# Nanobody changes at the helical face of a DUF3081 protein

A tyrosine on a helix, with a lysine and an arginine close by, marks the binding site on this DUF3081 family protein from Catenovulum. The binder is a nanobody of 124 residues. Every structure and binding outcome described here comes from computation, not experiment.

Target sequence: MKNTLDSKYIYRIFSFIVEKGEKTPEGHVLNGLTAVEYQDGYIIEISDHKVTLTLGFHQSYQLDYKNQLELDDFMMKIEQISRDFKSTK

Starting nanobody: EVQLVESGGGLVRAGGSLRLSCAASLRFSFDDDLAVGWFRQDPGKEREFVAAIRWVGGSTSYPDSVKGRFTISKDNARNAVYLQMNNLKPEDTAVYYCAVAEFFSRRAEDYDYWGQGTQVTVSS

This is the structural model for those sequences.
């Protein structure tokens, strides 16, 4: 069970990449992260070339990575995107 | 606090049309990410995504089940959002809710403010 992220934050990152990123055949790309969706948007993936973050049903998510250094690098890219989030008053 | 009020529900025969309205009690602050969505719920089931619109920019999204039949739109001056529902089917029978989130999402759990709902009943 992955406890360092929550599903709302993950989906917000995904939504930002889709809105602001470059559209490509694989998906939308921003900051070295690729966002892809399945099942009419109910399953989403965010990946760099080493780590894959999948958010599925029931607010569950899965991280697929080989080692901590690659995971740390991936998370740094995620955190960089979050710095551009805007808040509603 | 923000209150959302839906209206326009009712009974309609299959093939008919309804237009739902959602008005907010307070004007939302300008935010590129803010989204307004419509969800619907059958008794005993989870809320189903129906449509969403980004408040700034006006881009929209729909699931395949309603694409081509339903249209979401907004009125900035009235701080309101509408759902035009055409070619209604008995399967569209549900309570329809409008909701607001800080960002676009198809997931009900990402929406922070909810209306009380308006019943739509489509008879065969």
């Amino acid at each position: 069970m992955k406890n360092t992220l929550d599903s709302k934050y993950i989906y917000r990152i995904f939504s930002f990449i889709v809105e602001k990123g470059e559209k490509t055949p694989e998906g939308h790309v921003l900051n070295g992260l690729t966002a892809v969706e399945y099942q009419d948007g109910y399953i989403i993936e965010i990946s760099d070339h080493k780590v894959t973050l999948t958010l599925g049903f029931h607010q569950s998510y899965q991280l697929d990575y080989k080692n901590q250094l690659e995971l740390d690098d991936f998370m740094m890219k995620i955190e960089q995107i979050s710095r551009d989030f805007k808040s509603t008053k | 606090e923000v209150q959302l009020v839906e209206s326009g529900g009712g009974l309609v025969r299959a093939g008919g049309s309804l237009r739902l309205s959602c008005a907010a009690s307070l004007r939302f602050s300008f935010d590129d990410d803010l989204a307004v969505g419509w969800f619907r719920q059958d008794p005993g089931k989870e809320r189903e995504f129906v449509a969403a619109i980004r408040w700034v920019g006006g881009s929209t999204s729909y699931p395949d089940s309603v694409k081509g039949r339903f249209t979401i739109s907004k009125d900035n001056a009235r701080n309101a959002v509408y759902l035009q529902m055409n070619n209604l089917k008995p399967e569209d029978t549900a309570v329809y809710y409008c909701a607001v989130a800080e960002f676009f999402s198809r997931r009900a759990e990402d929406y922070d403010y909810w209306g009380q709902g308006t019943q739509v009943t489509v008879s065969s």

Numbering runs sequentially along each chain rather than following an antibody scheme. Changed residues always belong to the nanobody, and their contact partners to the target. A script chooses the changes, and each mutant is built on and compared with the best design so far.

## CDR3 and CDR1 across the site

The first mutant has tyrosine in place of Ser29, which rests on target Lys89, and proline in place of Phe103, which lies against Lys8, Tyr11 and Arg12. With these changes, the nanobody is predicted to bind far less strongly. No reliable complex emerges. Proline removes a broad aromatic contact and constrains the loop, although Tyr29 may share the blame.

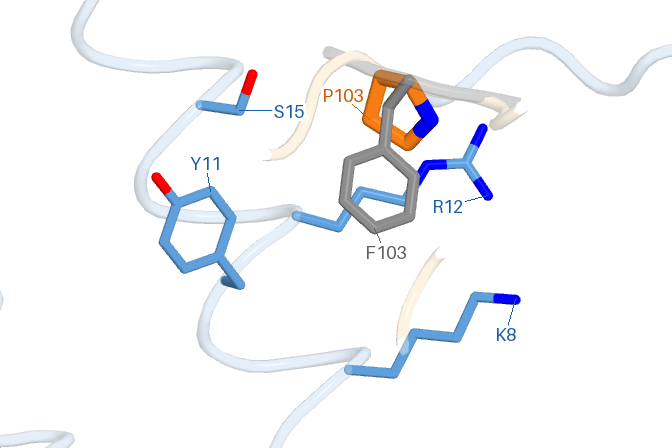
Proline in place of Phe103, overlaid on the earlier pose near Lys8, Tyr11 and Arg12, with the old side chain gray, the new one orange and target residues blue. These views use one predicted model apiece and draw its polar contacts as dashes; some don't hold up in repeat predictions, and the text doesn't count them.

Isoleucine goes in place of Arg106, which touches target Gly41 and holds Asp40 through a salt bridge and a backbone hydrogen bond. This renders the nanobody more potent in the prediction, and the change is kept. Ile106 sits against Gly41 and Tyr42, while contacts elsewhere lapse, including the salt bridge from binder Asp32 to Lys86. Nonpolar packing here is probably worth more than an exposed charge pair that competes with water.

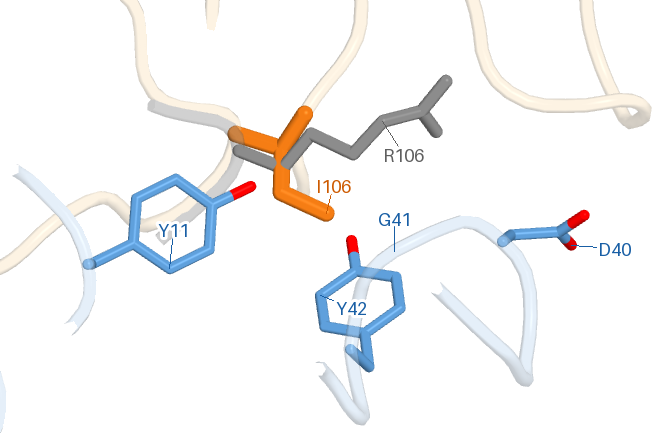
Isoleucine in place of Arg106, with target Asp40, Gly41 and Tyr42.

Asparagine in place of Asp32, which now only grazes target Lys86, comes with threonine in place of Ser105, which rests on Tyr11. The pair has essentially no effect on predicted binding and is not kept. Asn32 brushes Ser87 and Thr88, and Thr105 stays on Tyr11, so little is gained or lost.

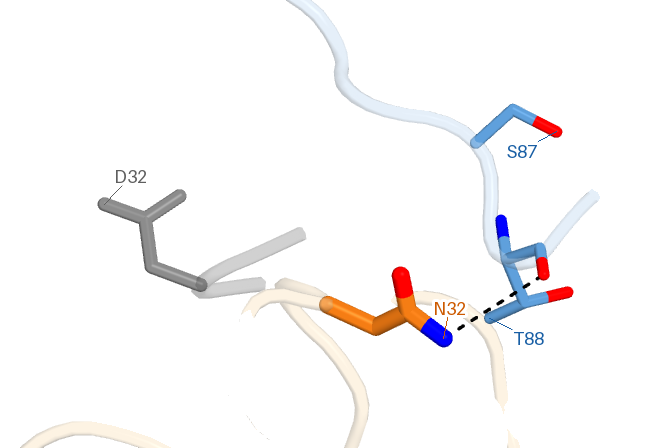
Asparagine in place of Asp32, with target Ser87 and Thr88 and the old binder overlaid on the new pose.

The next mutant has aspartate in place of Glu102, the salt-bridge partner of target Arg12, and asparagine in place of Asp110, which skims Lys8 and Tyr11. The pair hurts computed binding and is dropped. Asp102, apparently too short for Arg12, hydrogen-bonds to Thr88 instead, while Asn110 remains marginal. Binder Arg107 moves from Ser7 toward Tyr42 and Leu55, and Asp32 regains Lys86. Either change could drive this rearrangement.

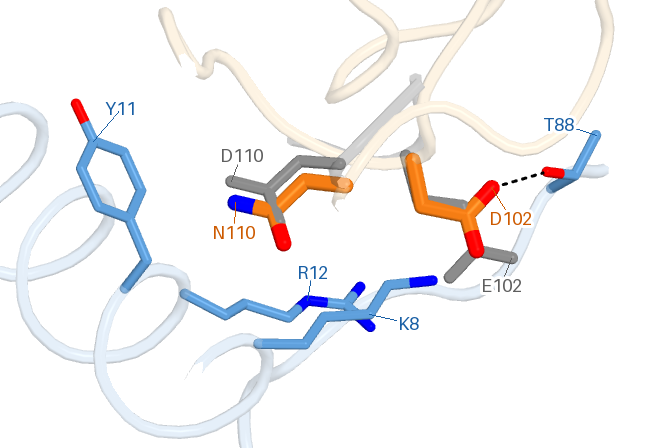
Aspartate in place of Glu102 and asparagine in place of Asp110, with target Lys8, Tyr11, Arg12 and Thr88.

Lysine goes in place of Ser105, against target Tyr11. Predicted affinity is severely compromised, and the change is discarded. The complex has no dependable arrangement. A long, positive side chain probably fits poorly in this spot, near the target's own Lys8 and Arg12.

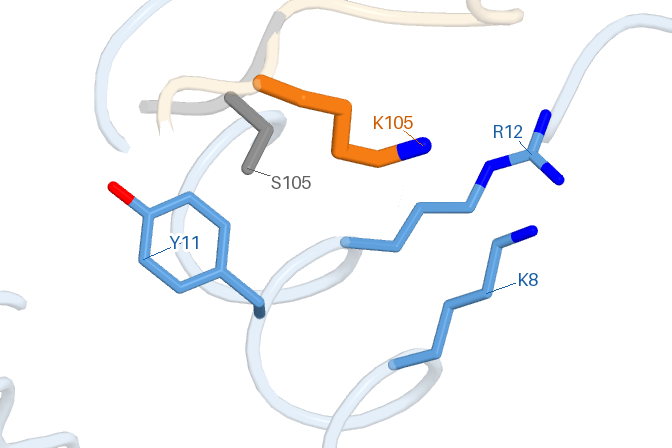
Lysine in place of Ser105, overlaid on the earlier pose near target Lys8, Tyr11 and Arg12.

## The rim around Glu19 and the target's tail

Methionine in place of Phe30, which has no lasting target contact, accompanies asparagine in place of Asp33, which grazes Lys86. So changed, the nanobody is expected to bind far less strongly, and neither change is kept. Its placement becomes uncertain. The sparse original contacts do not explain this, though either residue might support the shape of CDR1.

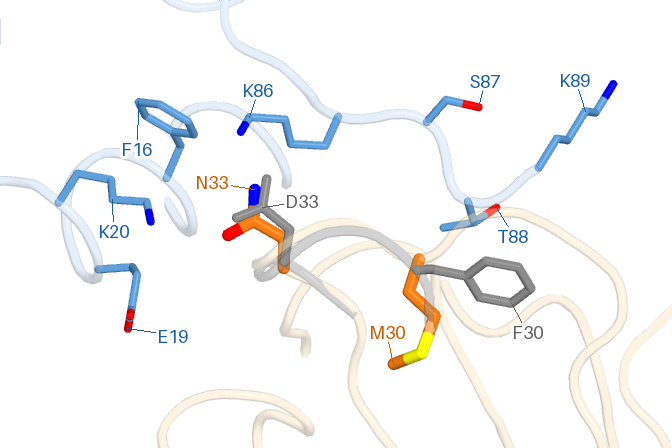
Methionine in place of Phe30 and asparagine in place of Asp33, overlaid on the earlier pose near target Phe16, Lys20 and Lys86.

Alanine goes in place of Asp31, which hydrogen-bonds to the backbone of target Ser87, and tyrosine in place of Phe104, which makes a backbone hydrogen bond to Ser15. The mutant is about equally potent in the prediction and is set aside. Ala31 loses contact, Tyr104 keeps the Ser15 bond, and binder Asp33 gains a salt bridge to Lys20. The gain may offset the loss, and a backbone bond can survive a new side chain.

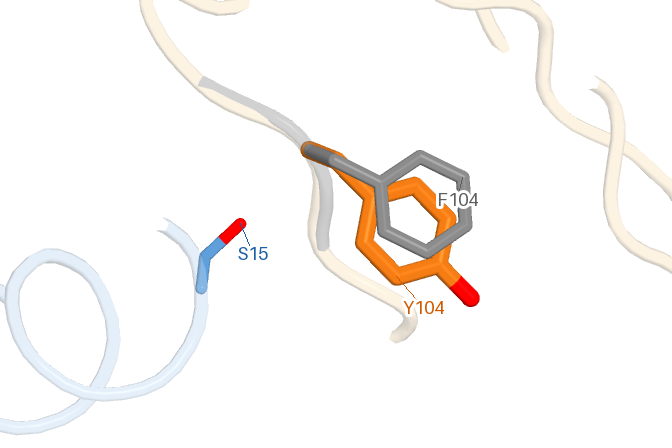
Tyrosine in place of Phe104, with target Ser15.

In CDR2, asparagine goes in place of Arg54, which lies against target Glu19 and forms a salt bridge with it, together with threonine in place of Ser105 on Tyr11. The pair improves predicted binding, and both changes carry forward. Asn54 only brushes Glu19, and Thr105 remains on Tyr11. Threonine made no evident difference alongside Asn32, which hints that shedding the bulky arginine matters, but neither change is tested alone.

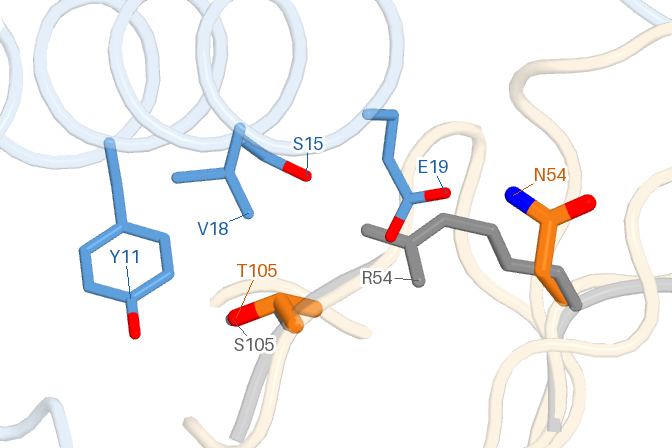
Asparagine in place of Arg54 and threonine in place of Ser105, with target Tyr11, Ser15 and Glu19.

Methionine in place of Phe30, still without a stable partner, is now paired with asparagine in place of Asp32, which at this stage forms a salt bridge with target Lys20. The pair neither helps nor hurts computed binding and is not kept. Met30 stays out of contact, and Asn32 skims Lys86 and Ser87. The bridge seems dispensable, and tolerance of Met30 casts suspicion on Asn33 in the earlier pairing.

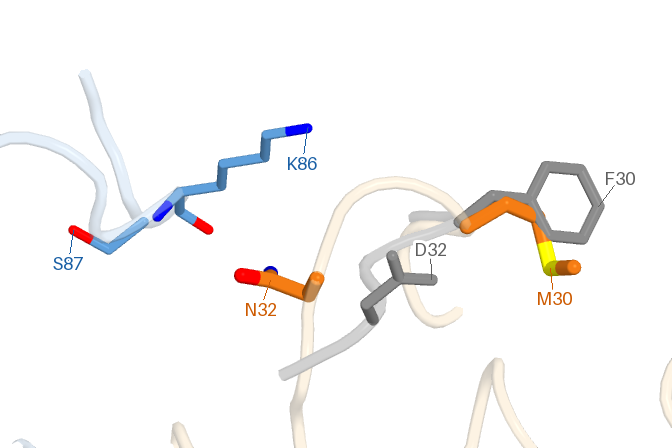
Methionine in place of Phe30 and asparagine in place of Asp32, with target Lys86 and Ser87 and the old binder overlaid on the new pose.

Isoleucine in place of Leu34, which rests on target Thr88, comes with histidine in place of Phe104, whose backbone bonds to Ser15. Predicted affinity is improved, and this mutant becomes the best design so far. Ile34 has no persistent contact, while His104 keeps the Ser15 bond and also leans on Glu19. A polar ring plausibly suits that acidic neighbor, although Ile34 may contribute indirectly.

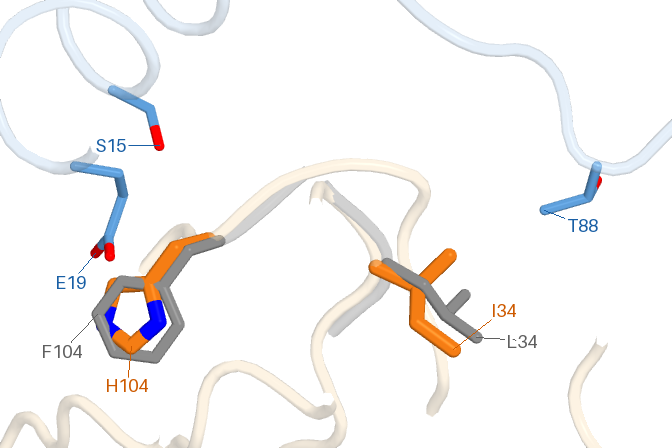
Isoleucine in place of Leu34 and histidine in place of Phe104, with target Ser15, Glu19 and Thr88.

Asparagine goes in place of Asp33, which lightly touches target Phe16, Lys20 and Lys86, and histidine in place of Asn54, at the edge of Glu19. With both changes, the nanobody is predicted to bind much less strongly, and they are dropped. No convincing complex forms. Both Asn33 mutants fare badly, suggesting that a negative charge near the target lysines matters, though His54 cannot be cleared.

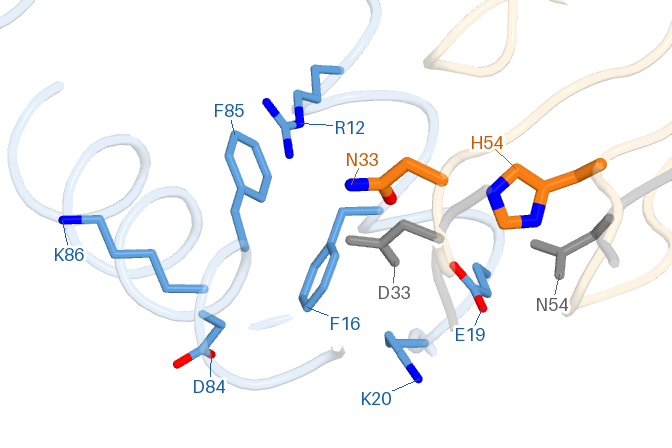
Asparagine in place of Asp33 and histidine in place of Asn54, with target Phe16, Glu19, Lys20 and Lys86.

## Contacts along the helix, from Ser7 to Glu19

Histidine goes in place of Asp110, which skims target Lys8 and Tyr11. This leaves the nanobody less potent in the prediction, so Asp110 stays. His110 presses against both residues, and new contacts appear with Thr88, Asp40 and Tyr42, but binder His104 leaves Glu19. More contact is not necessarily better: the lost charge near Lys8, also missing in the Asn110 mutant, may outweigh it.

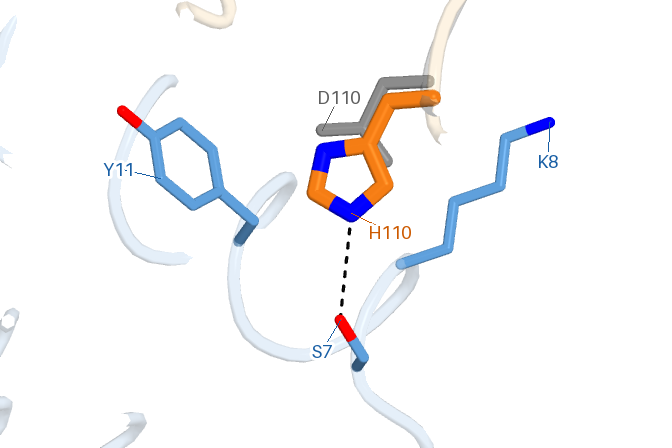
Histidine in place of Asp110, with target Ser7, Lys8 and Tyr11.

Glutamate goes in place of Asp112, which forms a salt bridge with target Lys8. The change greatly weakens predicted binding and is discarded. The nanobody finds no well-defined position. Since the charge is unchanged, the extra methylene probably upsets the geometry of the bridge or the loop.

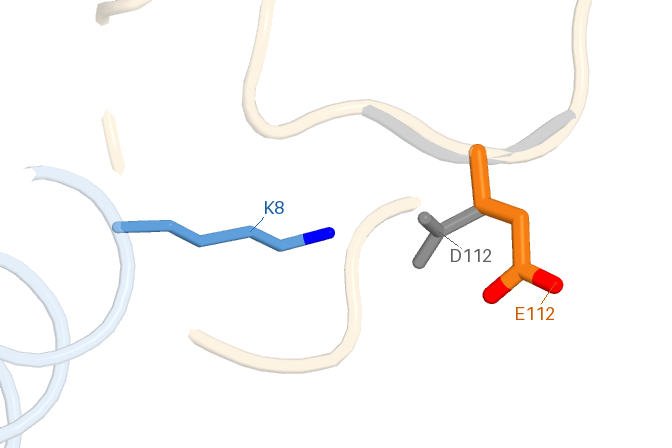
Glutamate in place of Asp112, overlaid on the earlier pose near target Lys8.

Glutamine in place of Glu102, the partner of target Arg12, accompanies tyrosine in place of Arg107, which hydrogen-bonds to the side chain and backbone of Ser7 and lies against Ser7 and Tyr11. The pair badly hurts computed binding and is dropped. No trustworthy complex results. Glutamine lacks the charge for a salt bridge and tyrosine lacks arginine's array of hydrogen-bond donors, so either loss could be responsible.

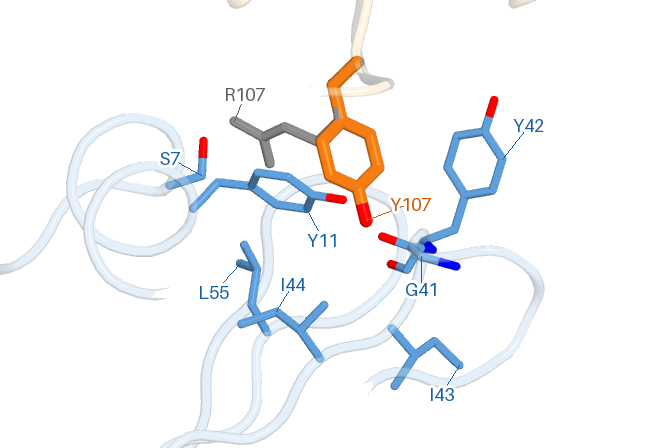
Tyrosine in place of Arg107, overlaid on the earlier pose near target Ser7, Tyr11 and Tyr42.

Isoleucine goes in place of Thr105, on target Tyr11, and leucine in place of Ile106, on Gly41 and Tyr42. Predicted affinity is severely compromised, and neither change is kept. The binding arrangement is uncertain. Position 105 may admit only small polar residues, as the lysine result also suggests, or position 106 may depend on isoleucine's particular branching.

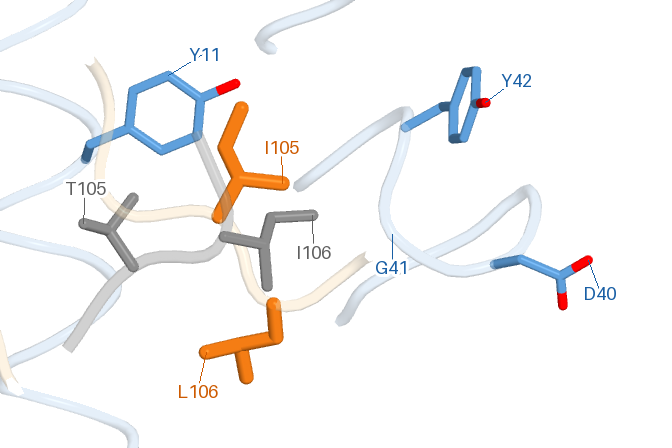
Isoleucine in place of Thr105 and leucine in place of Ile106, with target Tyr11, Gly41 and Tyr42.

Tyrosine in place of Glu102, which pairs with target Arg12, comes with serine in place of Phe103, which covers Lys8, Tyr11 and Arg12. So altered, the nanobody is expected to bind far less strongly, and the mutant is set aside. It has no reliable placement, plausibly because a charge pair and the adjoining aromatic contact disappear together.

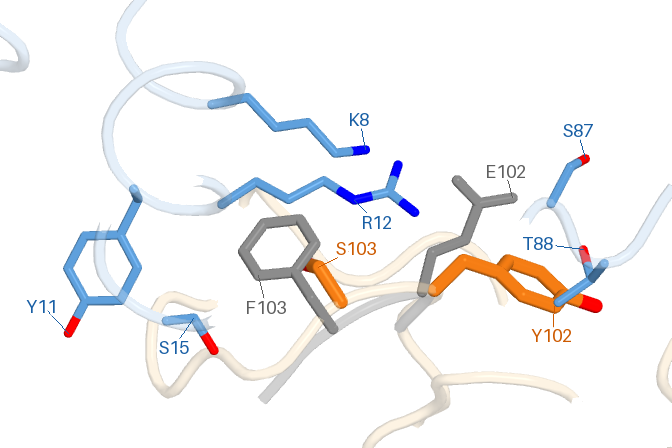
Tyrosine in place of Glu102 and serine in place of Phe103, overlaid on the earlier pose near target Lys8, Tyr11 and Arg12.

Leucine goes in place of Glu102, opposite target Arg12. This renders the nanobody far less potent in the prediction, and the glutamate stays. No dependable complex emerges. This change isolates position 102 and, with the aspartate, glutamine and tyrosine mutants, suggests that Arg12 needs a partner with both negative charge and sufficient reach.

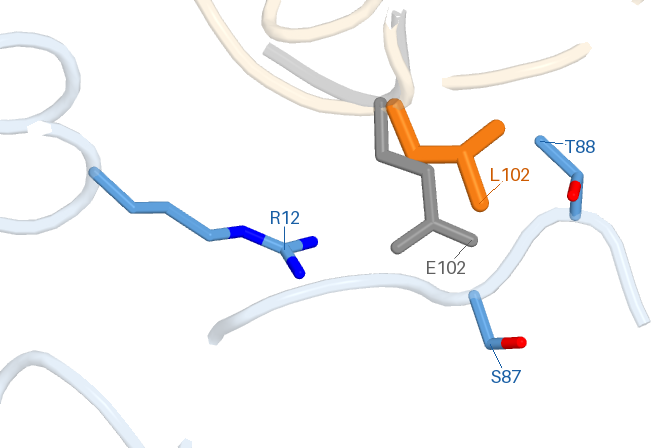
Leucine in place of Glu102, overlaid on the earlier pose near target Arg12, Ser87 and Thr88.

Glutamine goes in place of Asp32, now without a lasting contact, and phenylalanine in place of Arg107, which holds target Ser7 and rests on Tyr11. The pair sharply weakens predicted binding and is discarded. The complex is poorly defined. Position 32 tolerates asparagine, so the likelier cause is Phe107, whose ring cannot reproduce the hydrogen bonds to Ser7.

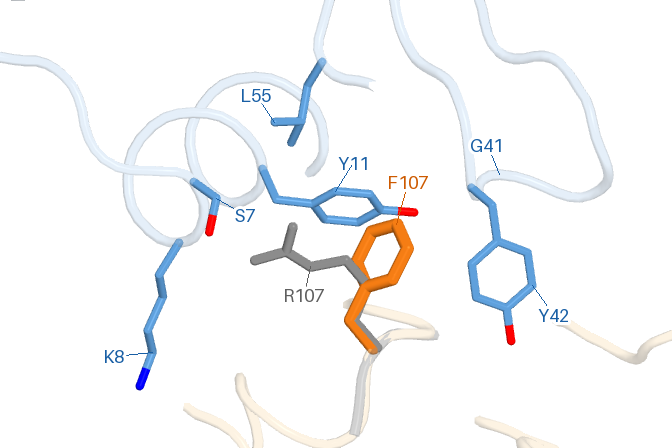
Phenylalanine in place of Arg107, overlaid on the earlier pose near target Ser7, Tyr11 and Tyr42.

Arginine in place of Asn54, which grazes target Glu19, and serine in place of Thr105, on Tyr11, restore the starting residues at both positions. The pair hurts computed binding and is not kept. Ser105 stays on Tyr11 and Arg54 regains its salt bridge, but binder Ser59 and His104 both lose contact with Glu19. Arginine may displace these partners, although the loss of threonine could also count.

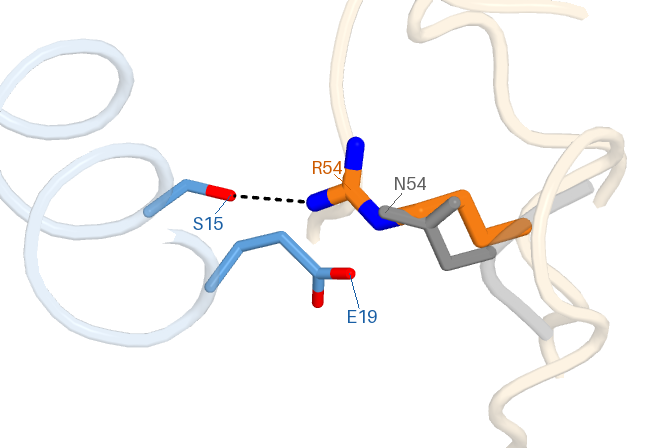
Arginine in place of Asn54, with target Ser15 and Glu19.

## The resulting interface

The best design overall is the tenth mutant, which differs from the start by Ile34, Asn54, His104, Thr105 and Ile106. It is predicted to bind far better than the starting nanobody, with moderate confidence in the modelled interface.

Final nanobody: EVQLVESGGGLVRAGGSLRLSCAASLRFSFDDDIAVGWFRQDPGKEREFVAAINWVGGSTSYPDSVKGRFTISKDNARNAVYLQMNNLKPEDTAVYYCAVAEFHTIRAEDYDYWGQGTQVTVSS

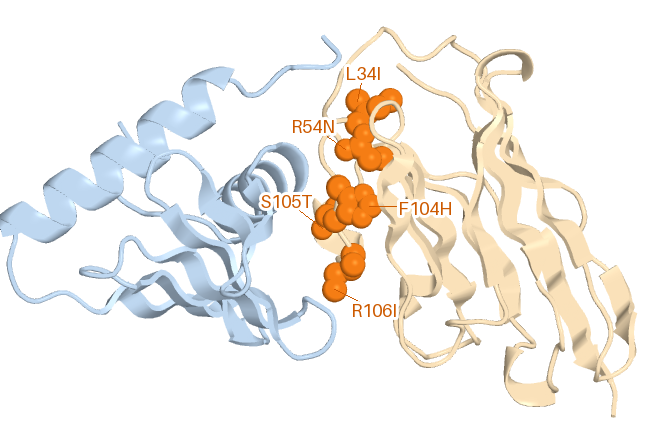
The final complex, with the target pale blue, the binder pale orange and side chains that differ from the start as orange spheres.

The predictions favor a CDR3 fitted closely to the target's helical face. Target Arg12 wants glutamate at binder position 102, and Lys8 wants aspartate at 112 and preferably at 110. Paired changes suggest keeping phenylalanine at 103 across Lys8, Tyr11 and Arg12, a small polar residue such as threonine at 105 on Tyr11, and arginine at 107 for Ser7. The Gly41 and Tyr42 patch prefers isoleucine to arginine at 106. Target Glu19 appears best served by binder His104 and Ser59, with a modest asparagine at 54.

CDR1 tolerates some changes at 30, 31 and 32, but Asp33 is best retained. The predictions argue against altering the length or charge of the acids at 102 and 112, placing large residues at 105 or aromatic rings at 107, and assuming that an added salt bridge or extra packing must strengthen the interface.